The target was a bacterial DUF3574 domain-containing protein.

Target sequence: MRRLAPLFILWAIACSSVLYVREQCDTLYFGTARPDGTSVTDAEWRQFVREVIEPHVPGFTQWAAQGEWKGKSEATHIVQIVHSAREQPPIAQMIAEYKQRFAQESVLHVRSIVWLQVR

Starting nanobody (VHH), numbered sequentially along the chain: QVQLVESGGGLVQPGGSLRLSCAASRSISSFFSMGWYRQAPGKERESVASHYSTGSTYYADSVKGRFTISRDNAKNTVYLQMNSLKPEDTAVYYCTTIDLRTGEISWGQGTQVTVSS

The predicted pose of the binder on its target:
């Protein structure tokens, strides 16, 4: 009689390796307040997304939010990019372009590790 | 380190034209973006035009339809063709680059453009 333990081990290993893939989730917080008291407009934001983000990032999610920093509130555009560690989006470059175009001092960048499955 | 050498600035009458050049010490393919900023006395700096590694371009609203950015990859040079110049275009114009790999920003020394009668 063959032992069932070897077949059980092979089946369990194959099952676990297919369930979820470990990837990176980069979240970018683009504040809209300018030093001169004006704001980055929705038209200017759409132009930045079309010209800078879309050509370099094949898939991302964005939404509008309100940010609080040192007692100041501002409208904020959030961009979330899920990608493999081997396929790094040009985040530093996109942040540098945003800061240059809109006179921003900083952009908050949060990276997290995620386990995902596309169903 | 990238070195950026601007040229083509000068004095011109309103309605006139100038062509700025910026020669880079490295291939244009090594930049995420290459473009032009300007700063007038007593004013904040502003982005004027940019050429991206993707081939797309950006223009500030104040210059759309009057300025054209282009590049010559063989010469590692970006150009700003400035037409229908106005006194409001008077500024020091800076060539800028963003490194394709690191996002590091580099600046030229600037070239003066003066538009007056």
């Amino acid at each position: 009689m063959r032992r069932l333990a070897p077949l059980f081990i092979l089946w369990a290993i194959a099952c676990s390796s297919v369930l979820y893939v470990r990837e990176q989730c980069d979240t970018l917080y683009f504040g809209t307040a300018r030093p001169d008291g004006t704001s980055v407009t929705d038209a200017e934001w759409r132009q930045f997304v079309r010209e800078v983000i879309e050509p370099h990032v094949p898939g991302f999610t964005q939404w509008a939010a309100q940010g609080e920093w040192k007692g100041k509130s501002e409208a904020t555009h959030i961009v979330q990019i899920v990608h493999s560690a081997r396929e790094q989006p040009p985040i530093a470059q996109m942040i540098a372009e945003y800061k240059q175009r809109f006179a921003q001092e900083s952009v908050l960048h949060v990276r997290s590790i995620v386990w995902l499955q596309v169903r | 380190q990238v070195q950026l050498v601007e040229s083509g600035g000068g004095l011109v009458q309103p309605g006139g034209s100038l062509r700025l050049s910026c020669a880079a010490s490295r291939s244009i393919s090594s930049f995420f973006s290459m473009g032009w900023y300007r700063q007038a006395p007593g004013k904040e700096r502003e982005s004027v035009a940019s050429h991206y590694s993707t081939g797309s371009t950006y223009y500030a609203d104040s210059v759309k339809g009057r300025f054209t950015i282009s590049r010559d990859n063989a010469k590692n040079t970006v150009y700003l063709q400035m037409n229908s110049l106005k006194p409001e275009d008077t500024a020091v114009y800076y060539c800028t680059t963003i490194d394709l790999r690191t996002g590091e920003i580099s600046w030229g020394q600037g070239t003066q453009v003066t538009v007056s009668s």

All structures and outcomes were computed, with each design judged on its predicted interface and not by experiment.

The first round combined F32L in the binder's CDR1 with Y52F in CDR2. Phe32 lay against target Val52, His56, Pro90, Gln93 and Met94, while Tyr52 met target Val52 and hydrogen-bonded to Glu97 and Arg101. By the model, the double mutant was far less likely to bind, and it had no reliable placement on the target. Losing the ring at 32, the hydroxyl at 52, or both could have been responsible.

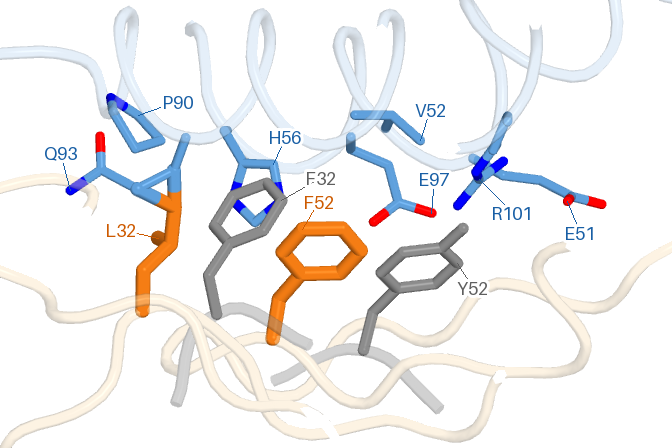
F32L and Y52F, with old side chains in gray, new ones in orange, and target residues, including Val52, His56, Glu97 and Arg101, in blue. Here and below, any dashes link polar atoms that lie close in one sampled model; only those that persist from model to model count as bonds in the text.

The starting nanobody remained the working design, and F32H changed only the ring lodged among target Val52, Pro90 and Met94. The calculation strongly disfavored the mutation and gave no dependable complex. Histidine is aromatic but smaller and more polar than phenylalanine, which probably suited these largely nonpolar surroundings poorly.

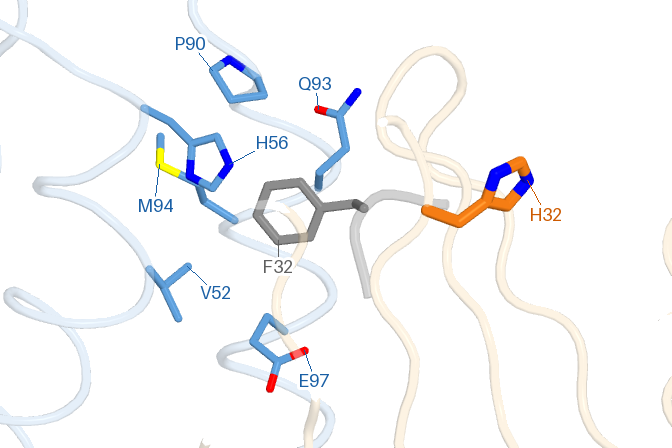
F32H, overlaid on the working design's pose, among target Val52, His56, Pro90 and Met94.

In CDR3, L100S replaced a leucine whose backbone hydrogen-bonded to target Gln93. This mutation was expected to enhance affinity and entered the working design. Serine kept the same backbone bond, so the contacts did not explain the gain. A small residue may have been easier to accommodate where a bulky hydrophobic side chain had no packing partner on the target.

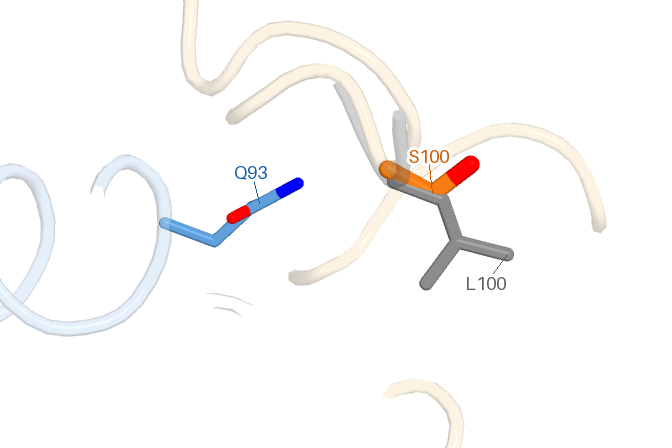
L100S beside target Gln93.

The next round, T102A, altered a CDR3 threonine that only grazed target Ala92 and Gln93. The variant was expected to be a much weaker binder and was dropped. Alanine made the same marginal contacts, leaving the loss unexplained at the interface. Threonine's hydroxyl or branched shape might have helped to hold the loop's conformation.

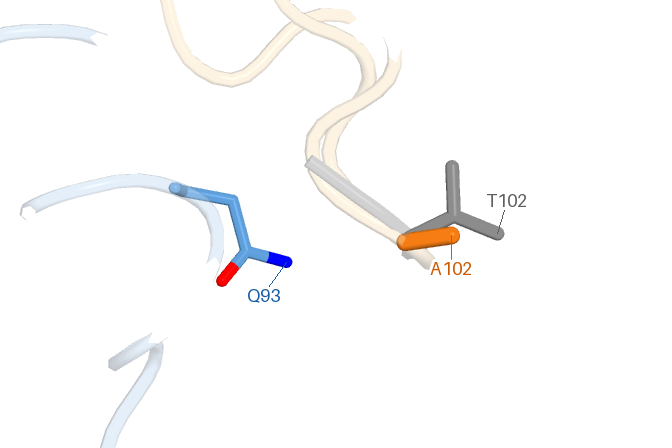
T102A near target Gln93.

Y58R put a positive charge in place of a CDR2 tyrosine that rested on target Gln47, Glu51 and Arg101. It was expected to reduce affinity, and tyrosine was retained. The arginine formed a salt bridge with target Glu51, but lost the contact with Gln47 and lay against the positively charged Arg101. Repulsion and the loss of aromatic packing plausibly outweighed the new ion pair.

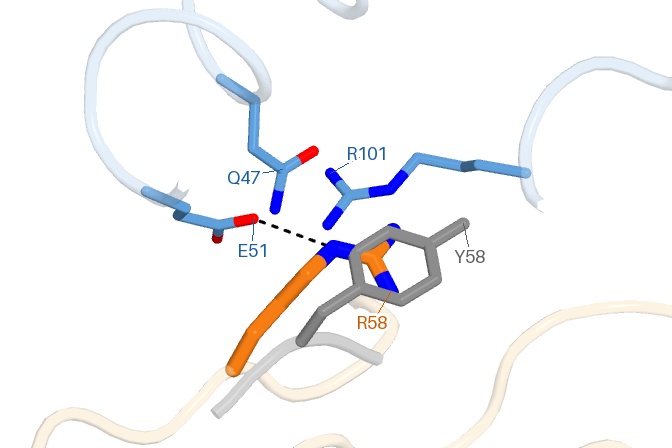
Y58R with target Gln47, Glu51 and Arg101.

Also in CDR2, S53D changed a serine that scarcely reached target His56. The calculation favored the aspartate, which was carried forward. Asp53 formed a hydrogen bond to that histidine, and the gain probably reflected the ability of a carboxylate to accept a bond from an imidazole NH, with added attraction if the ring was protonated.

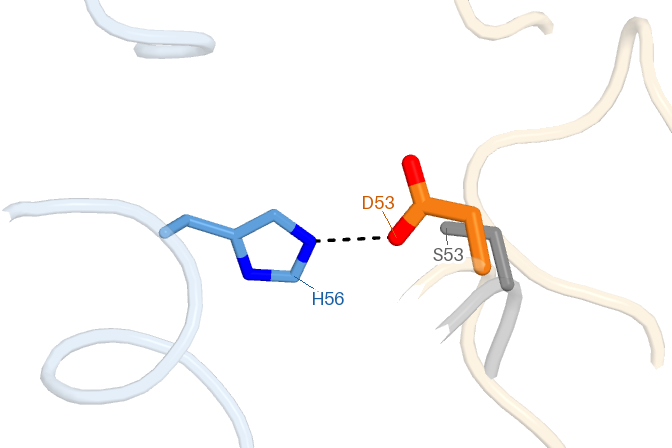
S53D beside target His56.

T57Y introduced a large ring at a CDR2 position that had only glancing contact with target Glu51. Predicted affinity was essentially unchanged, and the working design kept threonine. The tyrosine remained just as peripheral, suggesting that this position offered little to pack against. Elsewhere, binder Trp107 came to rest on target Gln100, without a net benefit.

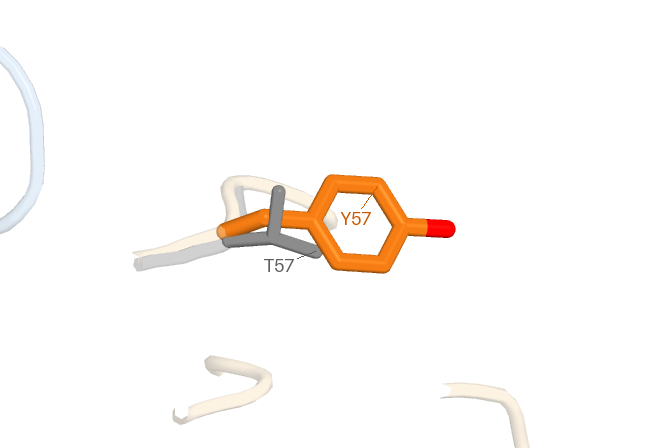
T57Y, with no target residue near enough to be drawn.

The following round paired T57E, at the same position near target Glu51, with I105L in CDR3, where isoleucine lay against target Ala96 and Gln100. The calculation neither favored nor disfavored the pair, and it was not adopted. Glu57 hardly engaged the target, and Leu105 kept only a faint contact with target Gln100. Binder Thr96 gained packing and a hydrogen bond with that glutamine, perhaps offsetting the loss.

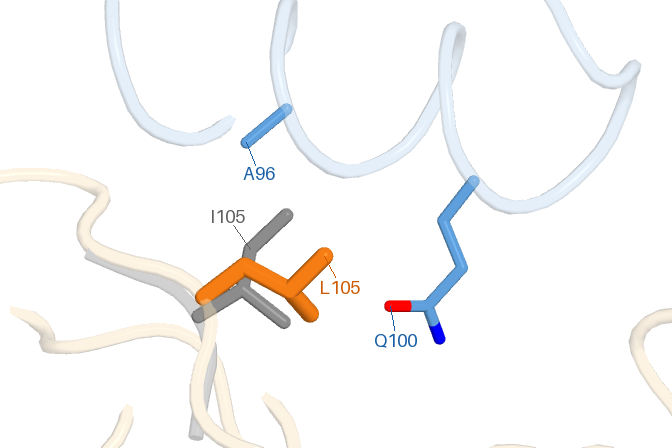
I105L with target Ala96 and Gln100.

S33V in CDR1 was then combined with G103A in CDR3. Ser33, hydrogen-bonded to target Glu97 in the starting complex, by now only brushed it, and Gly103 lay loosely beside target Ala92, Gln93 and Ala96. The variant was expected to be a stronger binder and became the working design. Val33 stayed marginal, whereas Ala103 packed against target Ala92 and Gln93, and framework Trp107 gained packing and a hydrogen bond with target Gln100. The added methyl at 103 may have filled a small gap, although neither mutation was tested alone.

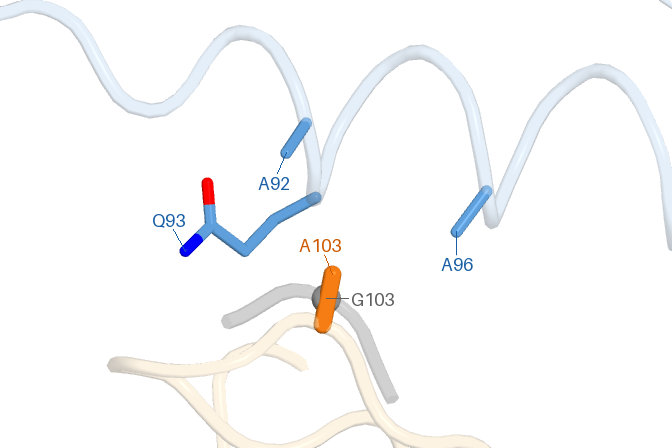
G103A with target Ala92, Gln93 and Ala96.

Y52E substituted an acid for the CDR2 tyrosine that contacted target Val52 and His56 and hydrogen-bonded to Glu97 and Arg101. The model rated binding far less likely and could not place the variant with confidence, so tyrosine stayed. Glutamate presumably gave up the ring's packing while bringing a negative charge close to target Glu97.

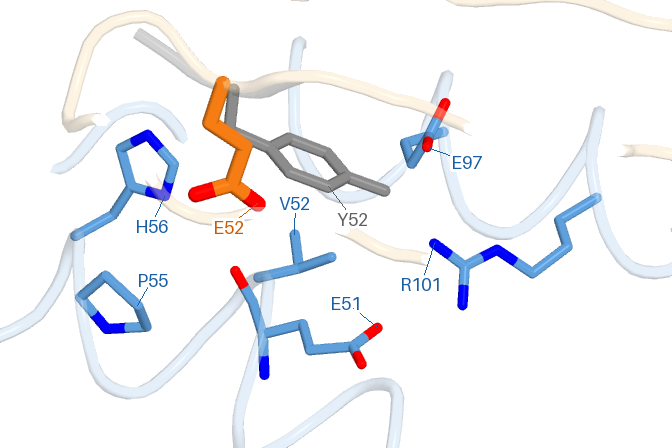
Y52E, overlaid on the working design's pose, near target Val52, His56, Glu97 and Arg101.

D53H exchanged the CDR2 aspartate that hydrogen-bonded to target His56. This mutation was expected to reduce affinity sharply and was set aside. His53 still hydrogen-bonded to the target histidine and also packed against it, so the contacts alone did not account for the result. Since aspartate was favored over both serine and histidine, its negative charge may have mattered more than simply having a hydrogen bond.

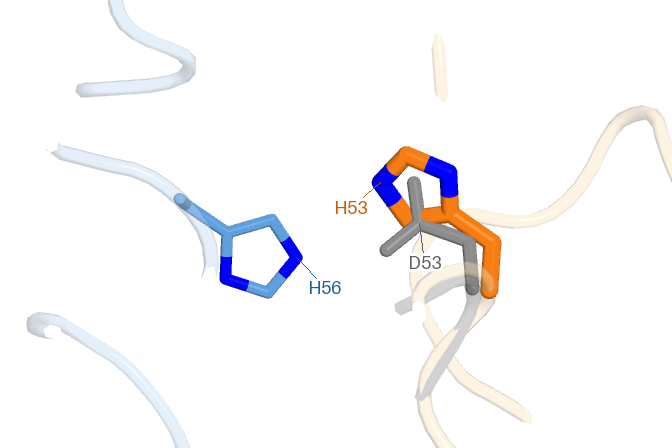
D53H beside target His56.

F32W enlarged the CDR1 ring held among target Val52, His56, Pro90, Gln93 and Met94. The calculation strongly disfavored it, leaving the working design unchanged. Tryptophan kept all these neighbors, reached target Glu97 and hydrogen-bonded to His56, but binder Ser56 lost its hydrogen bond to the backbone of target Glu51. The larger ring may have shifted the nanobody enough to disturb CDR2.

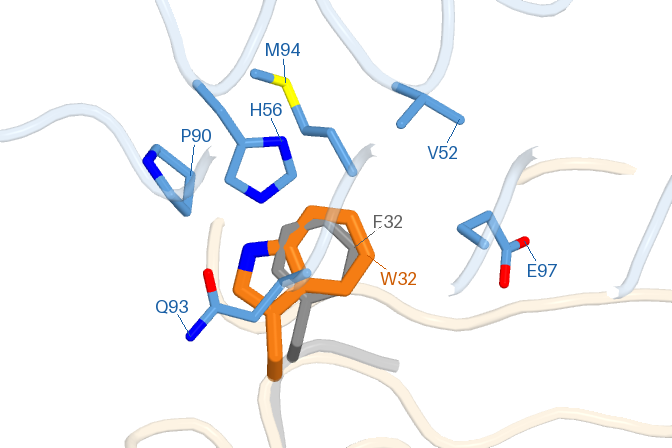
F32W among target Val52, His56, Pro90, Gln93, Met94 and Glu97.

The same F32W mutation was next joined by A103G, which removed the CDR3 methyl group lying against target Ala92 and Gln93. A much weaker binder was predicted, and neither mutation was kept. Trp32 had the same neighbors as phenylalanine, while Gly103 touched the target only lightly. Binder Ser56 again lost its bond to target Glu51, and binder Thr54 lost its packing on target Pro55. This was consistent with tryptophan displacing CDR2, but because F32W alone was already strongly disfavored, the share due to glycine was unclear.

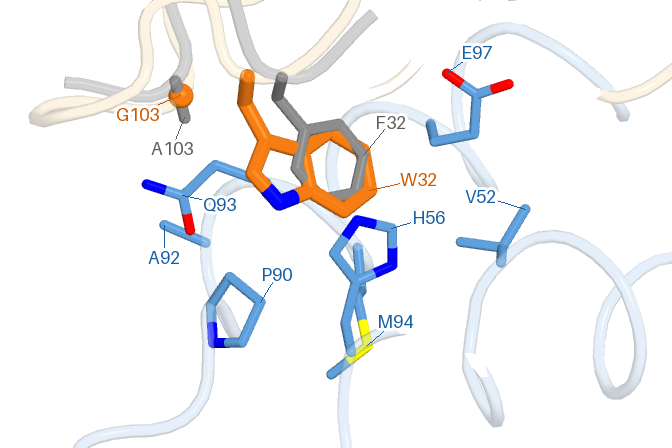
F32W and A103G with target residues including Val52, His56, Ala92, Gln93 and Met94.

S100A removed the hydroxyl from the CDR3 serine whose backbone bonded to target Gln93. By the model, the variant was about as likely to bind as the working design, which retained serine. Alanine preserved the backbone bond. The earlier benefit of L100S therefore seemed to come from removing leucine's bulk more than from adding a hydroxyl.

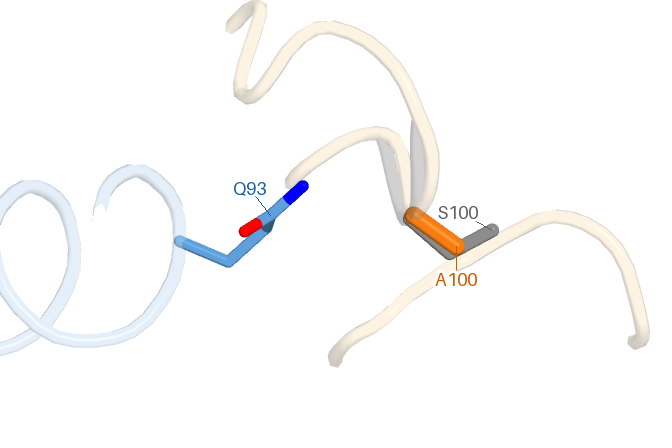
S100A beside target Gln93.

V33I and Y52W enlarged residues in CDR1 and CDR2 together. Val33 lay at the fringe of target Glu97, while Tyr52 linked target Glu97 and Arg101 through hydrogen bonds and leaned on Val52 and His56. The pair was expected to reduce affinity greatly and was discarded. No trustworthy binding arrangement emerged. An indole probably could not reproduce tyrosine's fit and hydroxyl bonds, though the isoleucine may also have contributed.

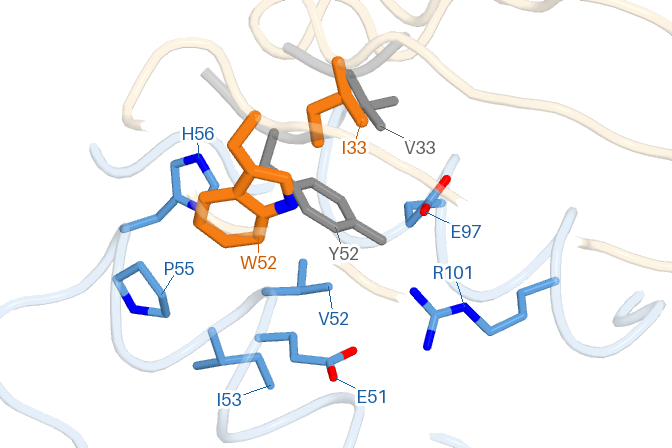
V33I and Y52W, overlaid on the working design's pose, near target Val52, His56, Glu97 and Arg101.

A103Y placed an aromatic side chain where the CDR3 alanine met target Ala92 and Gln93. The variant was heavily disfavored by the calculation, and alanine remained. Tyrosine packed against the same residues, so no lost contact explained the outcome. A space that accommodated a methyl group may have been too tight to take a ring without straining the loop.

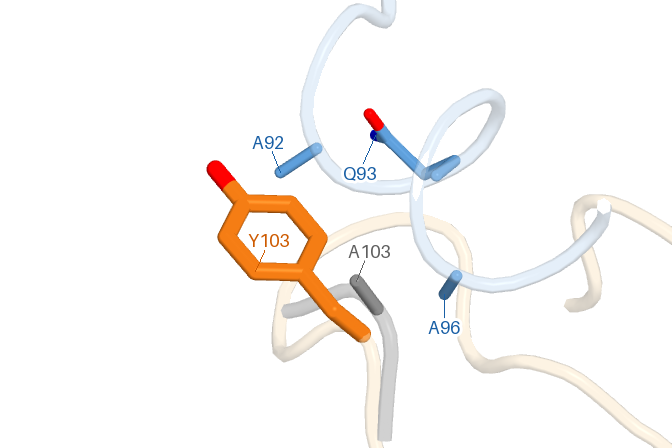
A103Y with target Ala92, Gln93 and Ala96.

F32L was then made on its own, replacing the CDR1 ring that contacted target Val52, His56, Pro90, Gln93 and Met94. The model found this variant far less likely to bind and did not settle on a credible complex, so phenylalanine was kept. Hydrophobicity without a flat ring appeared insufficient here. This mutation alone could thus have accounted for the first round's result, leaving the effect of Y52F unknown.

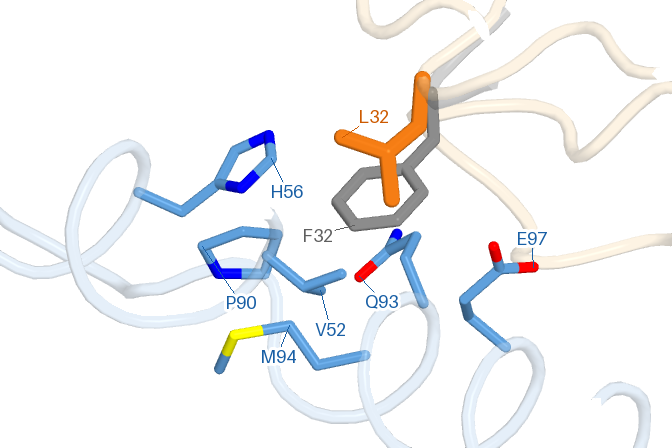
F32L, overlaid on the working design's pose, among target Val52, His56, Pro90 and Met94.

S50K lengthened a CDR2 residue that had minimal contact with target Glu97. The variant was expected to be a weaker binder and was not retained. Lysine packed against target Glu97, formed a salt bridge with it and hydrogen-bonded to Gln100. Binder Tyr37 and Thr96 also gained hydrogen bonds to that glutamine, but binder Trp107 lost its own, and binder Ile98 lost its packing on target Gln93. These losses, together with the cost of desolvating a charge, may have exceeded the gains.

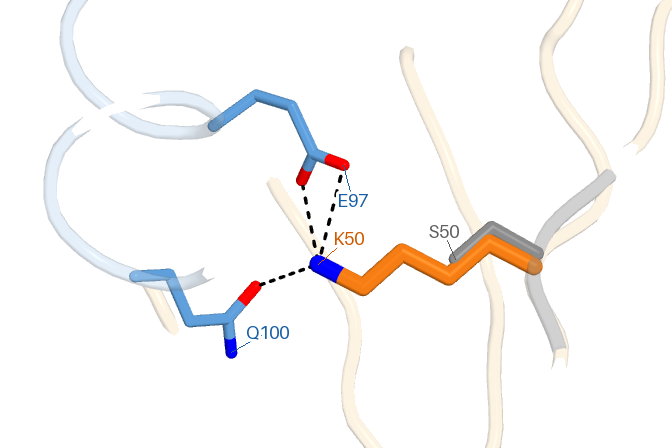
S50K with target Glu97 and Gln100.

The best design overall carried S33V, S53D, L100S and G103A. It had a confidently predicted interface and was expected to be a much stronger binder than the starting nanobody.

Final sequence: QVQLVESGGGLVQPGGSLRLSCAASRSISSFFVMGWYRQAPGKERESVASHYDTGSTYYADSVKGRFTISRDNAKNTVYLQMNSLKPEDTAVYYCTTIDSRTAEISWGQGTQVTVSS

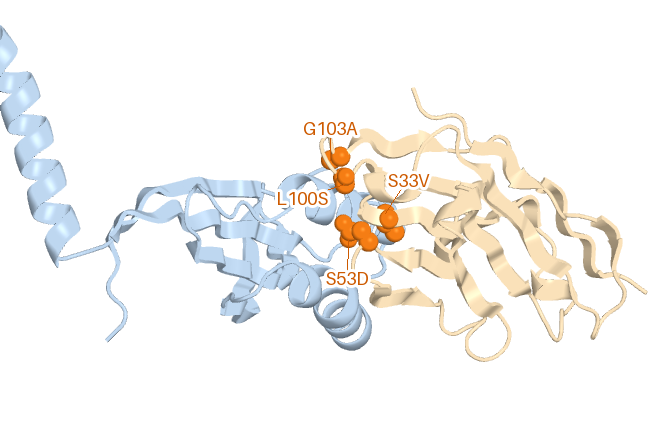
The whole final complex, with the target in pale blue, the binder in pale orange and the side chains that differ from the start as orange spheres.

Against this largely helical site, the predictions favored a binder built around two aromatic residues. Position 32 called for phenylalanine among target Val52, His56, Pro90, Gln93 and Met94, where leucine, histidine and tryptophan were all strongly disfavored. Position 52 was best served by tyrosine, which combined packing with hydrogen bonds to target Glu97 and Arg101, although only glutamate was tested there in isolation. Nearby, the calculation preferred aspartate at 53, facing target His56, and tyrosine over arginine at 58, across the mixed charges of target Glu51 and Arg101.

In CDR3, the predictions favored serine or alanine at 100, where the backbone made the bond, threonine over alanine at 102, and a compact alanine at 103, adopted together with valine at 33. Binder Ile98 and Ile105 covered the target helix from Gln93 to Gln100, and framework Tyr37 and Trp107 also met target Gln100, while binder position 57 appeared tolerant. The changes to avoid, by the model, were added bulk at 32 or 103, an acid at 52, histidine at 53, and long cationic side chains at 50 or 58. Several of these made new hydrogen bonds or salt bridges and were still expected to reduce affinity, suggesting that an added contact helped only when it preserved the surrounding fit.